Editing a minibinder against a liverwort EthD domain protein

The binder covers a mostly helical surface on an EthD domain-containing protein from Marchantia polymorpha, where leucines and prolines lie among polar and charged side chains. All structures and binding effects described here come from computation rather than measurement.

Target sequence: MVRRRVVLKLTGFVKRKEGMSFEEFDHHWTNNHGPLLASLPIFKEKLIKYSQIHVRQTDMNSSLSKGLPMMMGYDGIMEAYAEKMEDFVALFESEEYKSLVIPDEERFVDRSQFKMFIGYEEIHWDRDDDKSFSS

Starting binder, 73 residues: SEKAEEILEKLLEVYRENKEDIGELNQKALQVVYERIGAELLMDLNGVFSDGPPDPTEEQFEAAMRAFLERNV

Backbone model:
């Protein structure tokens, strides 16, 4: 059986810095932090994909979500995709990460509450990609 | 300086091409500075964007870039 691409995925759970409004957090993350990462060649070299999931609290608290086991307490999720663990390690050990990315995170993230999960993403179906599926 | 004026001209071009997407504007401006000067100024420039107006006019952007270049180039 031929699987769709299996990639190593890092998922990070982000909480905004204490005293910051969600609107301030959301703006910085979208317009400053993401662009900073995208401007650095090592991020493009080591990561296949980087994306942000922005929480909308109204969706989390809506009547449509009532009774679902919603995870509360975070303002967003970052996701990064790499071919192997060594790519993540090289990135986190890089001077760019230490001297540019960490200081920017300190502007808007409560880094003491940041949590990560690393695993392999296995795609069992993708409705928008059914014709590109190969056996 | 001549180098500063060349970089400013490029940054203004980036603004005009990307003014409708502030994230893309910031990304491309950082890339210009990375490529033409190096990584050592990116924290300063990122700070300029982070501390400035969230949706700058061309005049605001130009003034900020001139000040940034005058202190660093």
């Amino acid at each position: 059986m031929v699987r769709r691409r299996v990639v190593l995925k890092l998922t990070g759970f982000v909480k905004r810095k204490e005293g910051m409004s969600f609107e301030e957090f959301d703006h910085h993350w979208t317009n400053n932090h993401g662009p900073l990462l995208a401007s650095l060649p090592i991020f493009k070299e080591k990561l296949i994909k980087y994306s942000q999931i922005h929480v909308r609290q109204t969706d989390m608290n809506s009547s449509l979500s009532k009774g679902l086991p919603m995870m509360m307490g975070y303002d967003g999720i970052m996701e990064a995709y790499a071919e192997k663990m060594e790519d993540f390690v090289a990135l986190f050990e890089s001077e760019e990460y230490k001297s540019l990315v960490i200081p920017d995170e300190e502007r808007f993230v409560d880094r003491s509450q940041f949590k990560m999960f690393i695993g392999y993403e296995e795609i069992h179906w993708d409705r928008d990609d059914d014709k590109s599926f190969s056996s | 300086s001549e180098k500063a004026e060349e970089i400013l001209e490029k940054l203004l071009e980036v603004y005009r091409e990307n003014k409708e997407d502030i994230g893309e504007l910031n990304q491309k401006a950082l890339q210009v500075v990375y490529e033409r000067i190096g990584a050592e100024l990116l924290m300063d420039l990122n700070g300029v964007f982070s501390d400035g107006p969230p949706d700058p006019t061309e005049e605001q952007f130009e003034a900020a870039m001139r000040a940034f270049l005058e202190r660093n180039v």

The binder's second helix runs along the target from N31 to P41, its third helix meets target L100, P103, D104 and R107, and a loop rests against target H27. Each step edits the best design so far and is compared with it.

Here is what Q31->E + Y34->R does in the prediction: it lowers affinity. Binder position 31 loses its hydrogen bond to the target's A38 backbone, which glutamate cannot donate. At 34, arginine bonds to the target's S39 backbone but gives up tyrosine's contact with target L40. Either loss could matter, and the starting design stays.

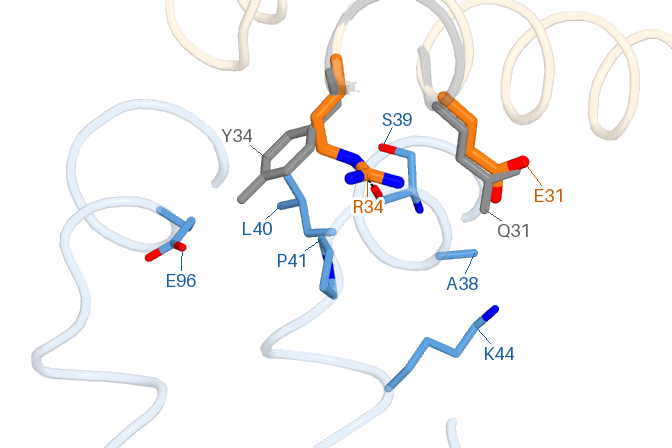
Q31->E + Y34->R near target A38, S39, L40 and P41, with old side chains gray, new ones orange and target residues blue. In every panel, a dashed line is a polar contact in that particular model; the description keeps to bonds found in a majority of the models.

The L30->W + N46->Y variant is predicted to lose much of its affinity. Binder L30 lay against target L36 and S39, and N46 hydrogen-bonded to target D104. Two large rings may crowd the interface, but the variant cannot be placed reliably enough to tell. It is dropped.

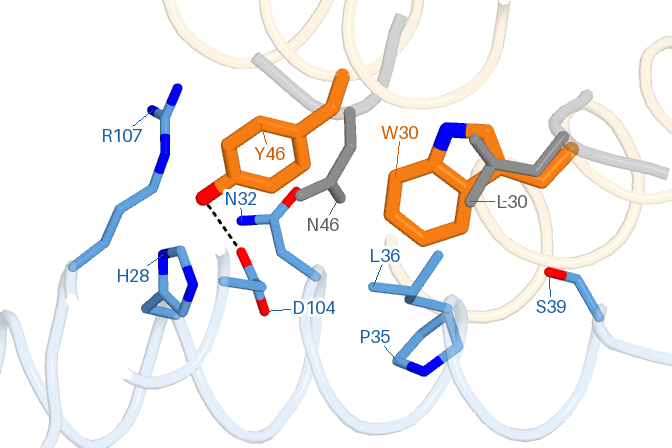
L30->W + N46->Y near target L36, S39 and D104.

With L30->P + G47->F, computed affinity decreases sharply, and again no dependable complex emerges. Proline probably disrupts the second helix, while phenylalanine adds bulk where glycine only grazed target R107. Neither edit is kept.

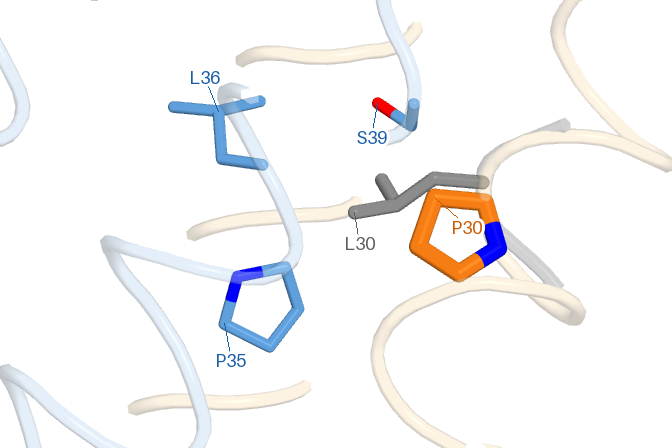
L30->P, overlaid on the earlier design's pose, beside target P35, L36 and S39.

Making L30->F + M43->R raises predicted affinity. Phenylalanine keeps leucine's contacts with target L36 and S39 and also reaches P35, although binder Q27 slips off S39. Arginine lies against target P103, as methionine did. A flat ring covering more nonpolar surface is the likelier explanation, though the edits are not separated. This becomes the best design so far.

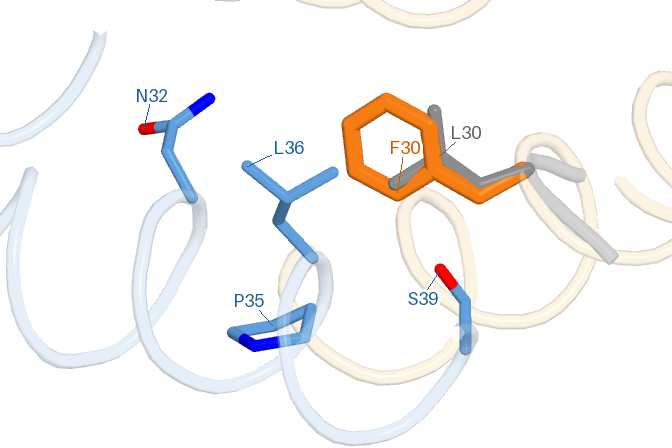
L30->F among target N32, P35, L36 and S39.

The Q31->E + A39->M variant gains affinity in the model. Binder A39 hardly reached target L100, whereas the long, flexible methionine lies along E95, E96 and L100, plausibly filling empty space. Binder Q31 has by now lost its backbone hydrogen bond, so glutamate simply inherits its contact with target S39, which binder Q27 also regains. Both edits are carried forward.

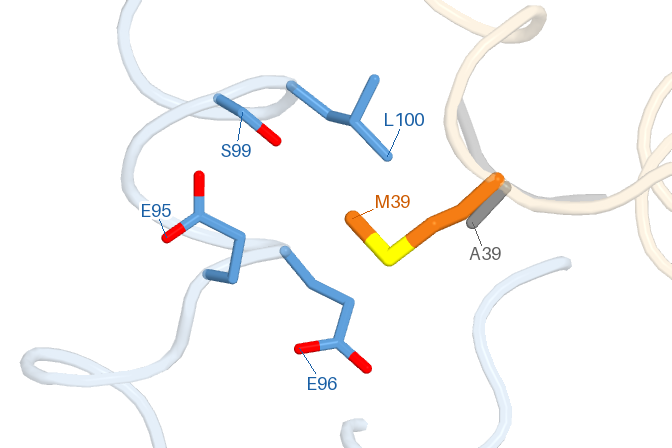
A39->M beside target E95, E96 and L100.

With Y34->R + D51->E, affinity is expected to stay about the same. Arginine again trades target L40 for a bond to the S39 backbone, and binder M39 leaves target E95. Glutamate preserves the salt bridge to target R107, suggesting that either acid can serve. The pair is not adopted.

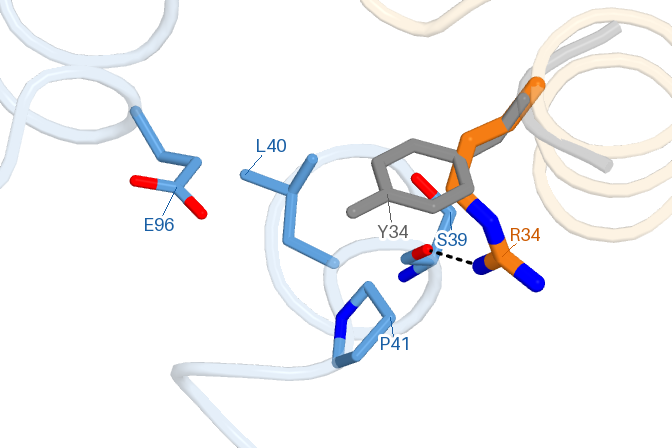
Y34->R near target S39, L40 and P41.

Introducing Y34->I + N46->L lowers modelled affinity. The shorter isoleucine touches target S39 instead of L40 and P41. Leucine meets target L36 and D104 but cannot hydrogen-bond, and binder D51 loses its salt bridge to target R107. New contacts from binder N26 to target N32 and binder M39 to target L40 apparently fail to compensate, and the variant is set aside.

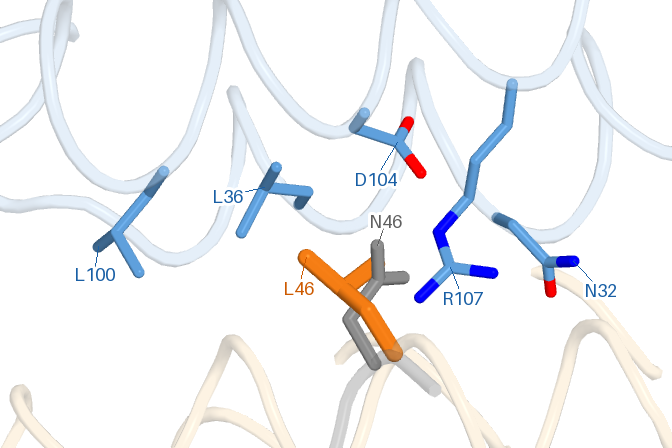
N46->L near target L36, D104 and R107.

The Y34->M + L42->F variant suffers a large predicted loss of affinity and is discarded. It removes the ring over target L40 and P41 and enlarges the binder leucine that rests against target L100. With no trustworthy pose, the cause remains open.

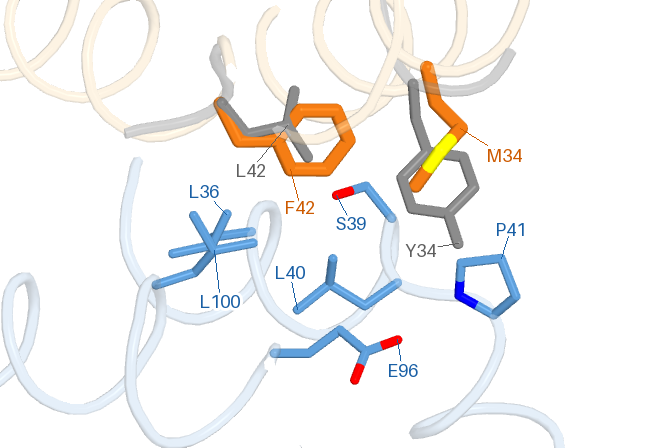
Y34->M + L42->F near target L40, P41 and L100.

Under R36->E + R43->Q, computed affinity stays roughly put, and the design is left as it is. Binder position 36 has no lasting contact with the target at either charge. Glutamine at 43 lies against target P103 as arginine did, so this contact probably depends on the side chain's carbon stem more than its charge.

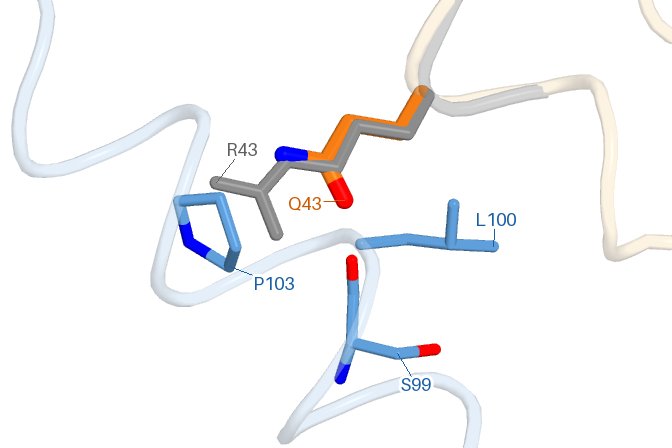
R43->Q beside target P103.

The effect of I22->L + Y34->K is to lower predicted affinity. Leucine keeps isoleucine's contact with target N31. Lysine, like arginine, bonds to the target's S39 backbone and touches P41 but misses L40. Binder Q27 loses target S39, and binder M39 gains target P41 but loses E95. Position 34 looks the likelier cause, and neither edit is retained.

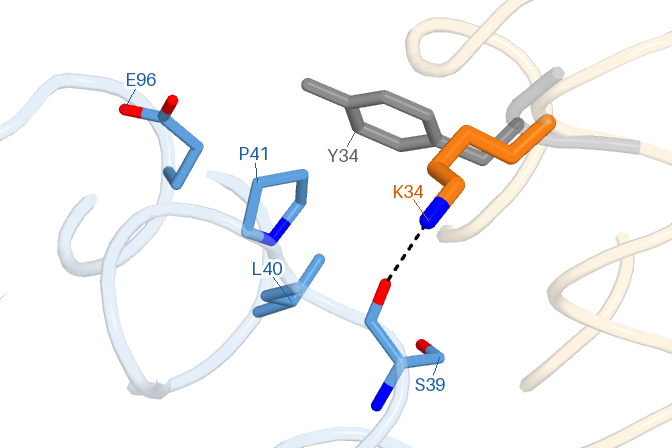
Y34->K near target S39, L40 and P41.

The N46->A + D51->P variant loses a great deal of affinity in the model and is dropped. The hydrogen bond to target D104 and the salt bridge to R107 both disappear, leaving alanine brushing R107 and proline against target H28. Binder R43, S50 and P54 also lose their contacts, which suggests that this end of the binder shifts without its polar anchors, perhaps helped by proline distorting the helix.

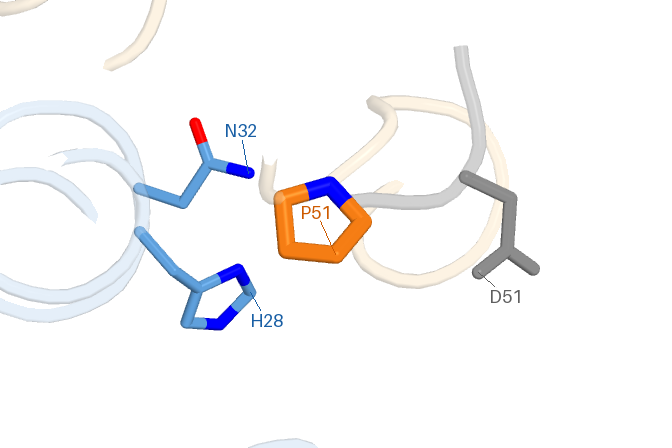
D51->P near target H28 and N32, with the old binder overlaid on the new pose.

With Y34->V + N46->D, affinity is expected to decrease steeply. Valine only skims target S39, leaving L40 and P41 behind. Aspartate forms a salt bridge with target R107 but puts a negative charge beside D104, where asparagine offered a hydrogen bond. Repulsion and lost packing may both contribute, and the pair is rejected.

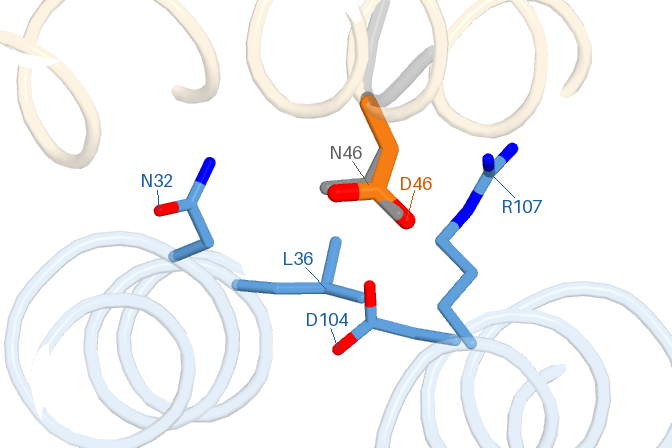
N46->D near target D104 and R107.

Combining Y34->R + F49->W lowers computed affinity, so it is not kept. Arginine makes its familiar exchange of target L40 for the S39 backbone, and tryptophan, like phenylalanine, scarcely meets target N32. Small gains and losses appear elsewhere. The contacts do not explain why this pair fares worse than arginine with D51->E.

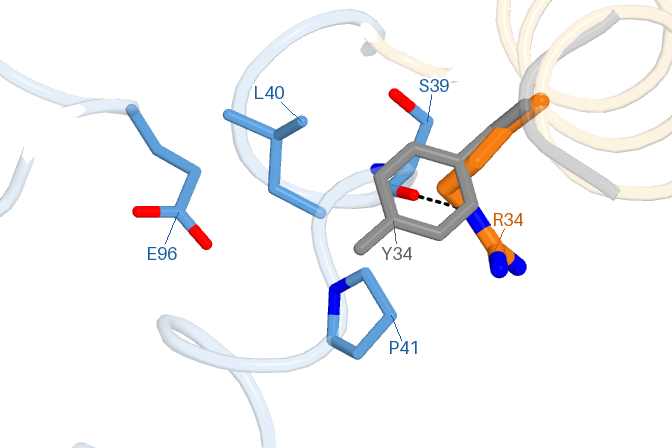
Y34->R beside target S39, L40 and P41.

The M39->I + L41->A variant roughly keeps its predicted affinity. Isoleucine covers target E95, E96 and L100 as methionine does, suggesting that another sizeable hydrophobic residue will do. Binder position 41 makes no consistent target contact before or after. The best design so far is unchanged.

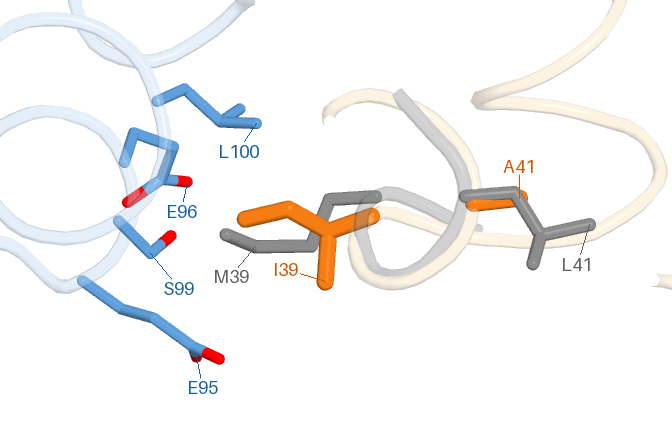
M39->I + L41->A, with target E95, E96 and L100.

In the event of I22->E + F30->N, modelled affinity decreases. Glutamate still touches target N31 and adds a hydrogen bond to H27, but the small, polar asparagine retains only target S39, uncovering P35 and L36. Binder N46 loses its bond to target D104, and binder P54 leaves H27. The new bond seems a poor trade for the ring, and the variant is passed over.

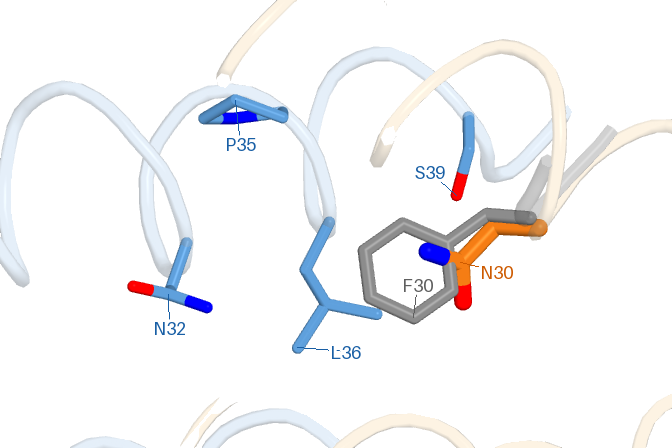
F30->N near target P35, L36 and S39.

Here is what Y34->W + L42->R is predicted to do: it lowers affinity greatly. Tryptophan enlarges the ring beside target L40 and P41, and arginine brings a charge to the binder position facing nonpolar target L100. Either might be disruptive, but the pose is too uncertain to say, and both are dropped.

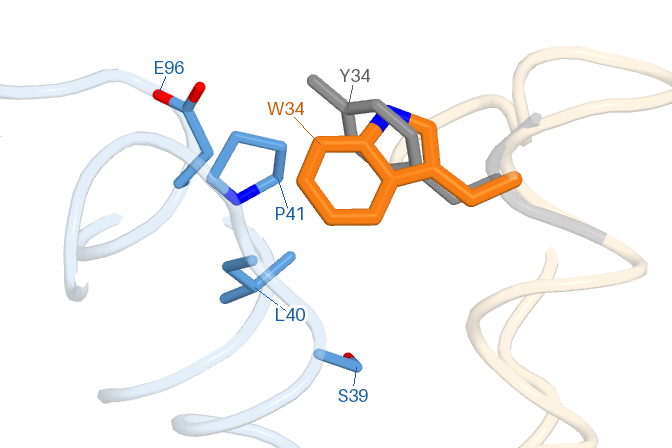
Y34->W, overlaid on the earlier design's pose, near target L40 and P41.

The best design overall carries L30->F + Q31->E + A39->M + M43->R. It is predicted to bind far better than the start, with a confidently modelled interface.

Final binder: SEKAEEILEKLLEVYRENKEDIGELNQKAFEVVYERIGMELLRDLNGVFSDGPPDPTEEQFEAAMRAFLERNV

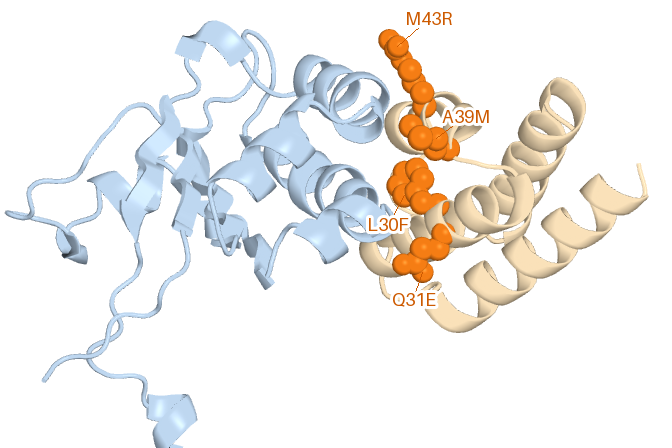
The final complex, with the target pale blue, the binder pale orange and side chains that differ from the start as orange spheres.

The predictions favor a binder that covers this target's nonpolar patches with well-fitted side chains: phenylalanine at binder position 30 over target P35 and L36, and methionine or isoleucine at 39 against target L100 and the stems of E95 and E96. Tyrosine at 34, spanning target L40 and P41, and leucine at 42, against L100, are the safest choices, although arginine at 34 is tolerated in one pairing. Position 43 accepts arginine or glutamine against target P103.

On the polar side, they favor neutral asparagine at binder position 46 to bond with target D104, and aspartate or glutamate at 51 to pair with R107. Binder G23 and N26 hydrogen-bond to target N31 and remain untested. Since every step changes two residues, the cautions are inferences: avoid proline in the contacting helices, an acid next to target D104, small side chains at binder positions 30 and 34, and bulkier or charged replacements at 42.